Editing a minibinder against a response regulator receiver protein

Target, a response regulator receiver protein from Cytophagales (possibly a single domain of it): MNAPTSSARIGIEEWPTLRLYQREHGQQSFHVANLIYLQSETNYTWLHWNDGKRMLMPRTLKFYEPKLPSEFFFRLHRNCVVNARYITGTERTPQGGAFIVLSTGERLPISRRRWTAVKSLINRFRESMN

Starting binder, 83 residues: MEQEFIATDKNGNLHLVTVFVRDGEPTEEFLRESEKILSKMLVDPEAALGEFLEYLVDLFGEDNVSIEVRKLTEEEAEEAEQQ

The two are predicted to dock like this:
Amino acid sequence: MNAPTSSARIGIEEWPTLRLYQREHGQQSFHVANLIYLQSETNYTWLHWNDGKRMLMPRTLKFYEPKLPSEFFFRLHRNCVVNARYITGTERTPQGGAFIVLSTGERLPISRRRWTAVKSLINRFRESMN
Amino acid sequence: MEQEFIATDKNGNLHLVTVFVRDGEPTEEFLRESEKILSKMLVDPEAALGEFLEYLVDLFGEDNVSIEVRKLTEEEAEEAEQQ
């Protein structure tokens, strides 16, 4: 018994959008599939987009995180959430640290407490893509 | 309002900093203060941009502002330096 419809139902086109204030028309919708990662700074959040743009928004990471599909956006540590779509690999260091590697070549640290969970989530994400 | 600025970071790279403000107007004071704050990107880009966002929030309200930052391409940087 095949269930191919479940794969089609979680396709990238079904991912939500974020409504962000930009341009004189007020809010615009941005497809979260194009969002590579979010990085909090004090009371502000950087949004890093796949076209190279960075947006600095006066909102906390707690504001954005519930608006993202949790099965595809992984918390790496308290200040960083990454889109699994852009993870190409992981790296461990001799000192026991860990990083994810992005398709851009950037490396983002993973907290030691989060490593096993993040690795497991990455593997499940890759399996669901098949 | 959509207002653009060119700012230089500590590594000499030029950035296009775009301010989006709902219902705001670019006064001479706003432009002067904005360039003063953004000149601090020469020392610490993250701190300067954070200070700039705080300035915008204080002036226009947090629901009405955002900043977009993009590093200029080599061609764009050369054109900006020719003036």
């Amino acid at each position: 018994m095949n269930a191919p419809t479940s794969s089609a139902r979680i396709g990238i086109e079904e991912w939500p959008t974020l409504r962000l204030y930009q341009r004189e028309h007020g809010q615009q919708s941005f497809h979260v599939a194009n969002l590579i990662y979010l990085q909090s700074e004090t009371n502000y959040t950087w949004l890093h987009w796949n076209d190279g743009k960075r947006m600095l928004m006066p909102r906390t990471l707690k504001f954005y995180e519930p608006k993202l599909p949790s099965e595809f956006f992984f918390r790496l540590h308290r200040n960083c959430v990454v889109n699994a779509r852009y993870i190409t690999g992981t790296e461990r260091t001799p000192q026991g640290g860990a990083f994810i590697v992005l398709s851009t070549g950037e490396r983002l640290p993973i907290s030691r407490r989060r490593w096993t969970a993040v690795k497991s989530l990455i593997n499940r994400f890759r399996e669901s893509m098949n | 309002m959509e207002q653009e600025f060119i700012a230089t970071d500590k590594n000499g790279n030029l950035h296009l900093v775009t301010v989006f403000v709902r219902d705001g107007e670019p006064t001479e004071e706003f432009l002067r203060e904005s360039e003063k704050i953004l000149s601090k990107m020469l020392v610490d880009p993250e701190a300067a941009l954070g200070e700039f966002l705080e300035y915008l929030v204080d002036l226009f309200g947090e629901d009405n502002v955002s900043i977009e930052v993009r590093k200029l391409t080599e061609e764009e940087a050369e054109e900006a330096e020719q003036q």

The binder's third strand pairs with the target's backbone at R54 and L56, while its second helix covers target Y44, W46, L56 and P58. Target Y21, Q22, R23, K53 and R59 provide further contacts. All structures and binding outcomes here are computed predictions, not measurements. Each trial edits the best design so far, called the reference.

1. E54→V + E62→Y + E68→W. Binder E54 hydrogen-bonds to target Y44, E62 forms a salt bridge with target R59, and E68 hydrogen-bonds to target Q22. With these edits in place, the target is predicted to be engaged worse than by the reference. Y62 bonds to the backbone of target P58 and W68 meets target F30, K53 and M55, but this may not repay the loss of all three original polar links.

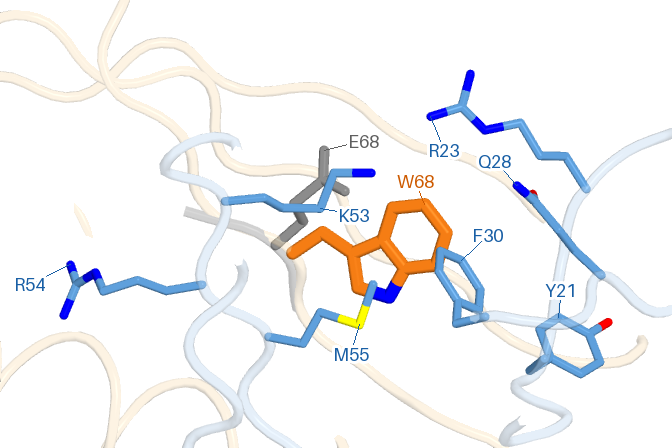
E68→W near target K53, M55 and F30, with the old side chain gray, the new one orange and target residues blue. Dashes in these pictures mark polar contacts in a single prediction; the description keeps to bonds found in a majority of the models.

2. E62→Q. This binder loop glutamate rests on target P58 and pairs with R59. The variant shows a predicted gain in affinity and becomes the reference. Q62 trades the salt bridge for a hydrogen bond to the P58 backbone, plausibly because an amide can donate where a carboxylate cannot. Binder E46 also gains links to target W46 and R54, which may contribute.

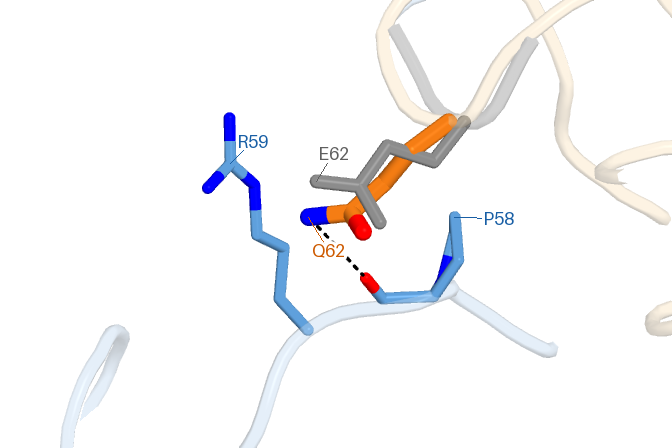
E62→Q beside target P58 and R59.

3. L49→H. Binder L49, in the second helix, lies against target W46. The variant's predicted affinity sinks below the reference. Histidine still touches W46, so the likely cost is a more polar side chain against a ring that favors a hydrophobic partner.

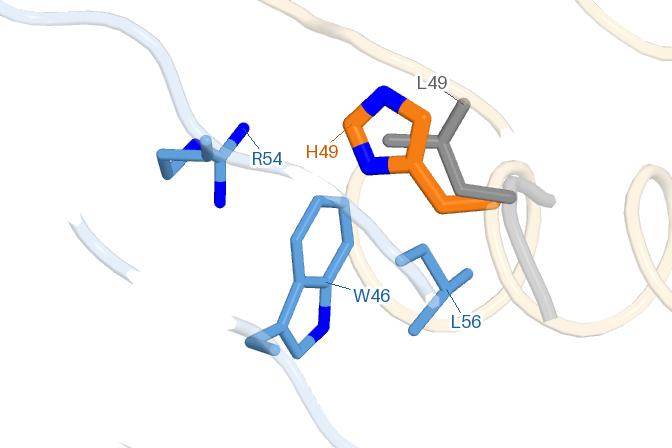
L49→H with target W46, R54 and L56.

4. F20→P + L53→A + I67→V. Binder F20 contacts target Q22 and R23, L53 nestles among target Y44, L56 and P58, and I67 pairs with the backbone of target L56. Modelled engagement is far worse than the reference's. V67 keeps the pairing, but A53 only grazes L56. Lost packing is a plausible cause, and proline may also strain the second strand.

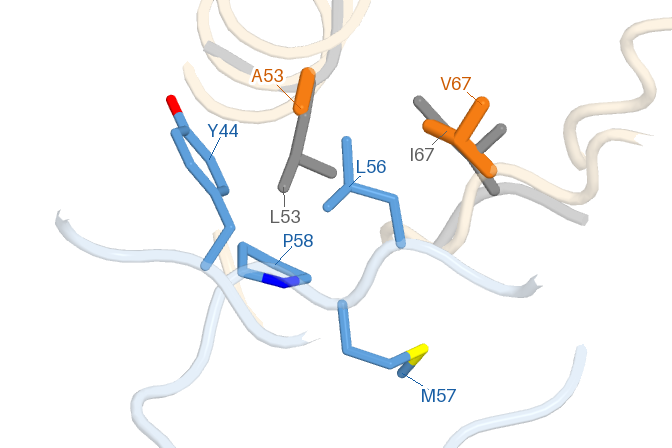
I67→V and L53→A with target Y44, L56, M57 and P58.

5. L53→Y + S66→L. Binder L53 fills the patch around target L56, while S66 touches target M57 and bonds to the backbone of Y21. The prediction is a large loss in affinity. No reliable bound arrangement emerges, so there are no new contacts to interpret.

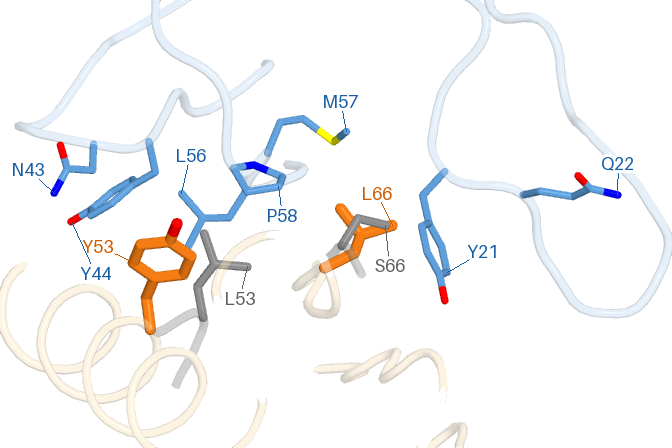
L53→Y and S66→L amid target Y21, Y44, L56, M57 and P58.

6. V21→E + N64→K + E68→F. Binder V21 and N64 only brush target Y21, and E68 leans on target K53. Expected affinity falls far below the reference. The binder cannot be placed with confidence, and the damage cannot be assigned to any one edit.

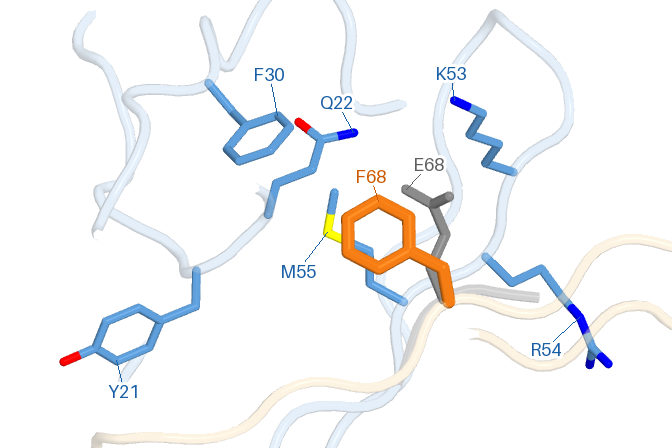
E68→F near target Q22, F30, K53 and M55.

7. D63→W + S66→E. Binder D63 forms a salt bridge with target R59, and S66 bonds to the backbone of target Y21. With both edits in place, predicted engagement is far worse than the reference's. The complex is too uncertain to read, though replacing two short polar side chains with larger ones could break both links.

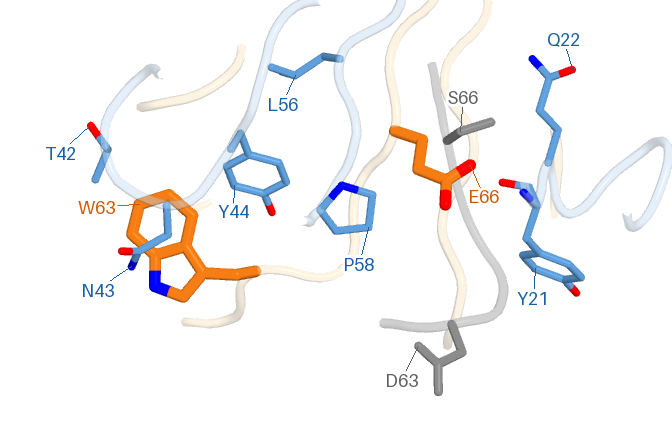
S66→E and D63→W among target Y21, Q22, Y44, L56 and P58.

8. L53→Y. The binder leucine between target Y44, L56 and P58 now changes alone. The computed result is a large loss in affinity, with no dependable pose. Tyrosine is probably too bulky for this space, and this edit would be enough to account for trial 5.

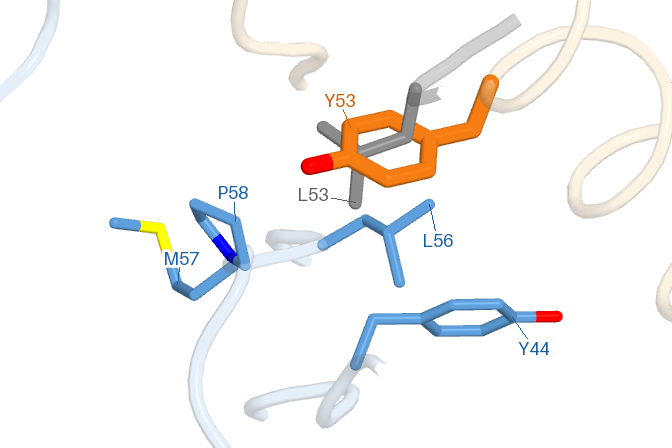
L53→Y with target Y44, L56, M57 and P58.

9. F20→L + N64→I. Binder F20 lies along target Q22 and R23, while N64 hardly reaches target Y21. Predicted affinity drops far below the reference. No trustworthy pose explains why, though losing the ring or disturbing the loop at 64 could each matter.

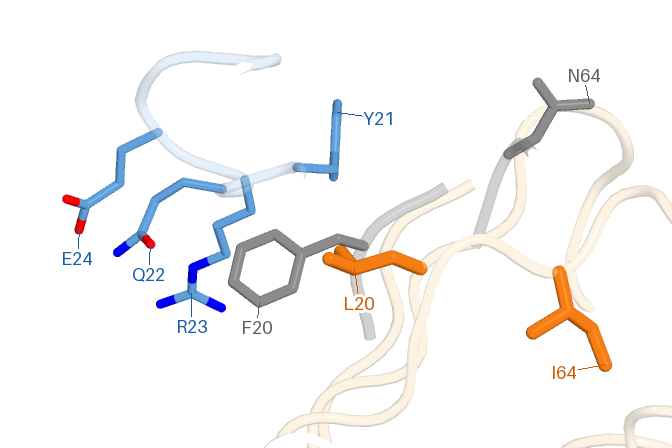
F20→L and N64→I beside target Y21, Q22, R23 and E24.

10. I6→V. Binder I6, in the first strand, makes no lasting contact with the target. With valine in place, the target is predicted to be engaged about as well as by the reference. V6 makes no lasting contact either, which probably explains the tie, and the edit is not kept.

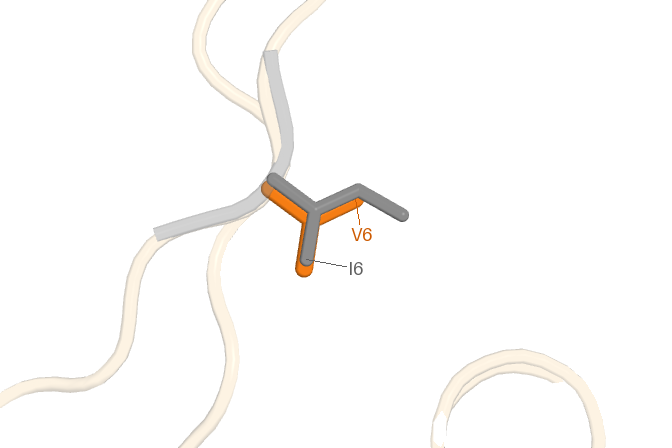
I6→V, with no target residue near enough to draw.

11. V19→P + P45→E + E54→Q. Binder V19 and P45 have no stable target contact, while E54 hydrogen-bonds to target Y44. The variant shows a computed gain in affinity and becomes the reference. E45 forms a salt bridge with target R54, binder V69 now also rests on R54, and Q54 lets go of Y44. P19 has no stable contact. The new charge pair is a plausible benefit, but no edit is tested alone.

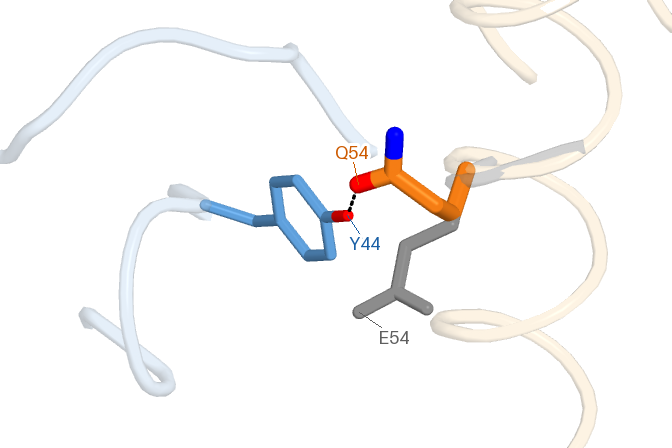
E54→Q beside target Y44.

12. G50→A. Binder G50 makes only glancing contact with target Y44 and L56. Predicted affinity stays about level with the reference. The added methyl group settles against Y44, apparently tolerated but worth little, and glycine is retained.

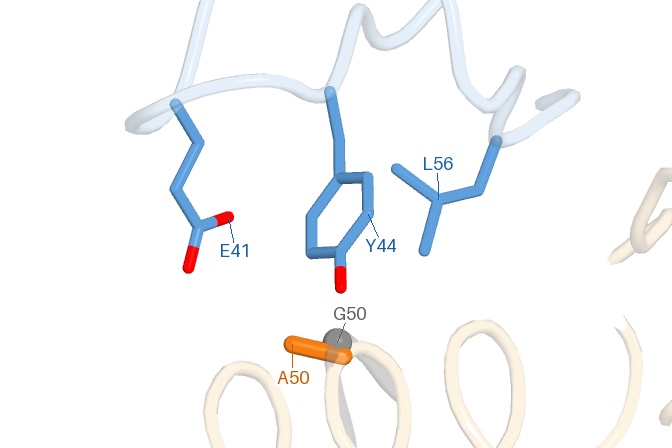
G50→A with target E41, Y44 and L56.

13. E68→L. In the current reference, binder E68 lies against target K53 and forms a salt bridge with it. With leucine in place, modelled engagement is about as good as before. L68 contacts target K53 and M55, so hydrophobic packing may offset the lost charge pair. The reference keeps E68.

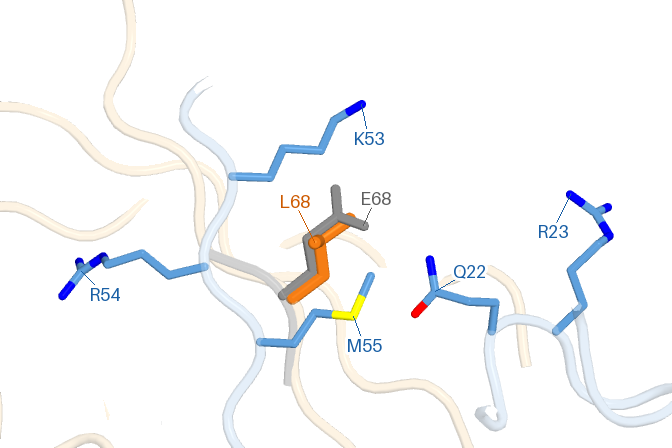
E68→L near target Q22, K53 and M55.

14. R22→V + L53→A. Binder R22 rests on target Y21, and L53 on target Y44, L56 and P58. The prediction is a large loss in affinity. V22 merely skims target R23, and A53 scarcely reaches L56. As in trial 4, alanine seems too short for the patch, though the lost Y21 contact may share the blame.

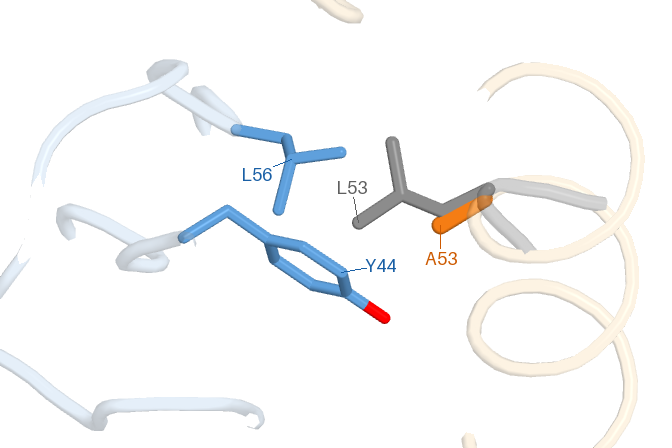
L53→A by target Y44 and L56, with the old binder overlaid on the new pose.

15. F20→Q + E45→A + L53→S. Binder F20 touches target Q22, E45 pairs with target R54, and L53 occupies the hydrophobic patch. Expected affinity sinks far below the reference. Q20 gains a hydrogen bond to the backbone of target R23, but A45 loses the salt bridge and S53 retains only target L56. Those losses probably outweigh the new bond.

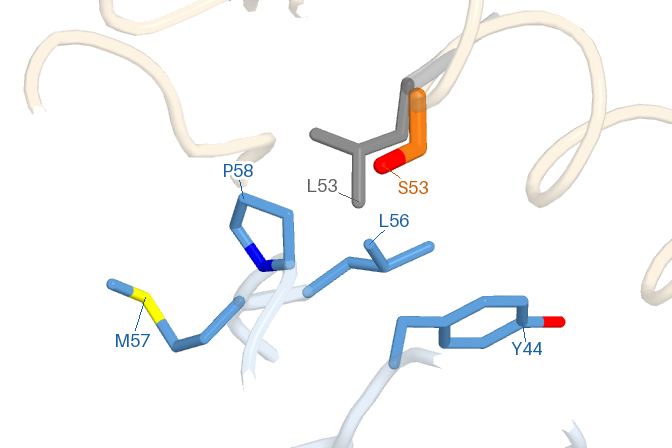
L53→S with target Y44, L56, M57 and P58.

16. N13→E + F20→H. Binder N13 has no persistent target contact, and F20 sits against target Q22. With these edits in place, the target is predicted to be engaged better, and both enter the reference. H20 contacts target Q22 and R23 and hydrogen-bonds to the R23 backbone. A ring that can both pack and bond is the likelier explanation, since E13 forms no steady contact, but the edits are not separated.

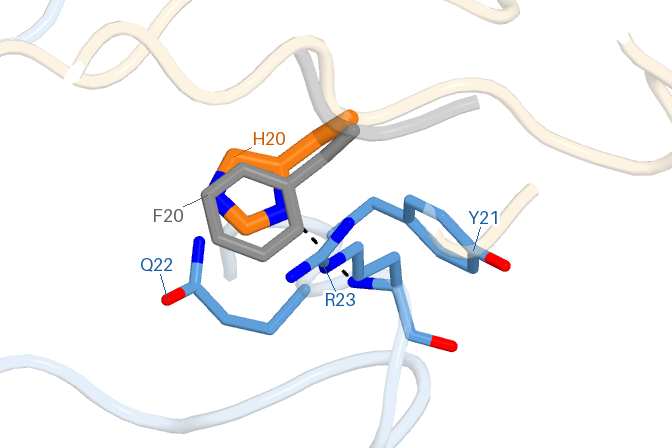
F20→H beside target Y21, Q22 and R23.

17. E45→W + V65→Y. Binder E45 pairs with target R54, while V65 just brushes target P58. The variant shows a large computed loss in affinity. W45 lies on target W46 and R54, and Y65 reaches target Y21, but the salt bridge disappears and binder Q62 no longer rests on P58. The added bulk may displace better interactions than it creates.

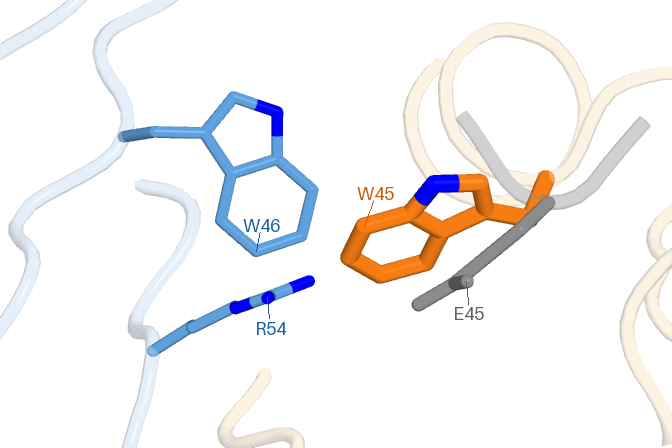
E45→W with target W46 and R54.

18. E46→Q. Binder E46 sits close to target E41, another negative charge. Predicted affinity stays roughly level with the reference, which is retained. Q46 removes the like-charge pairing but only grazes target E41 and W46, suggesting that the repulsion costs little.

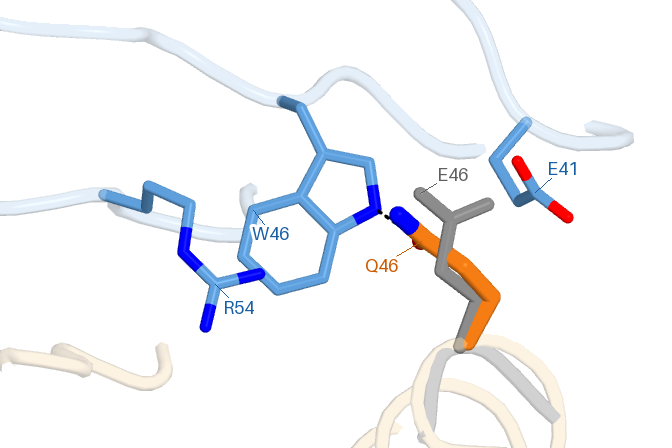
E46→Q with target E41, W46 and R54.

The best design comes from trial 16 and is predicted to bind far better than the start, with a confidently modelled interface. It carries N13→E + V19→P + F20→H + P45→E + E54→Q + E62→Q.

Final binder: MEQEFIATDKNGELHLVTPHVRDGEPTEEFLRESEKILSKMLVDEEAALGEFLQYLVDLFGQDNVSIEVRKLTEEEAEEAEQQ

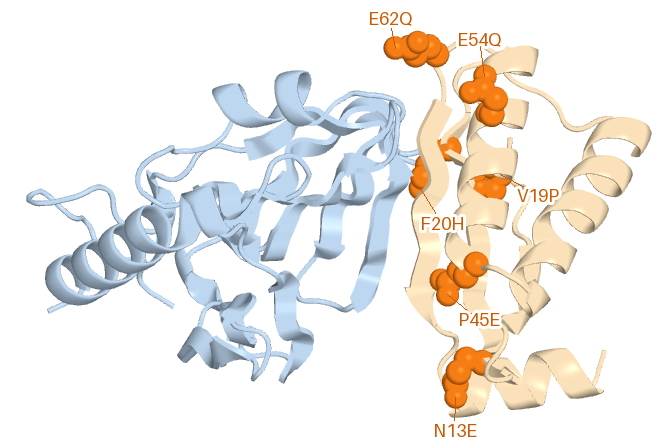
The final complex, with the target pale blue, the binder pale orange and side chains that differ from the start as orange spheres.

The predictions favor a binder that pairs a strand with the target and lays hydrophobic side chains beside it. Binder I67 and V69 supply backbone bonds to target L56 and R54, L49 covers target W46, and V57 rests on target P58. Leucine suits binder position 53, among target Y44, L56 and P58: tyrosine alone is very costly, and every variant with a smaller residue there also fares badly, although each carries other edits.

Around that core, the favored designs place well-matched polar groups: an amide at binder 62 for the backbone of target P58, histidine at 20 for the backbone of target R23, and acids at 45 and 63 for target R54 and R59. Of these, only the amide is tested alone. Binder positions 6, 46, 50 and 68 accept the single edits tried without predicted benefit. The predictions argue against histidine at 49 and resizing 53, and, less certainly, against trading the salt bridges at 45 and 63 for bulky aromatics.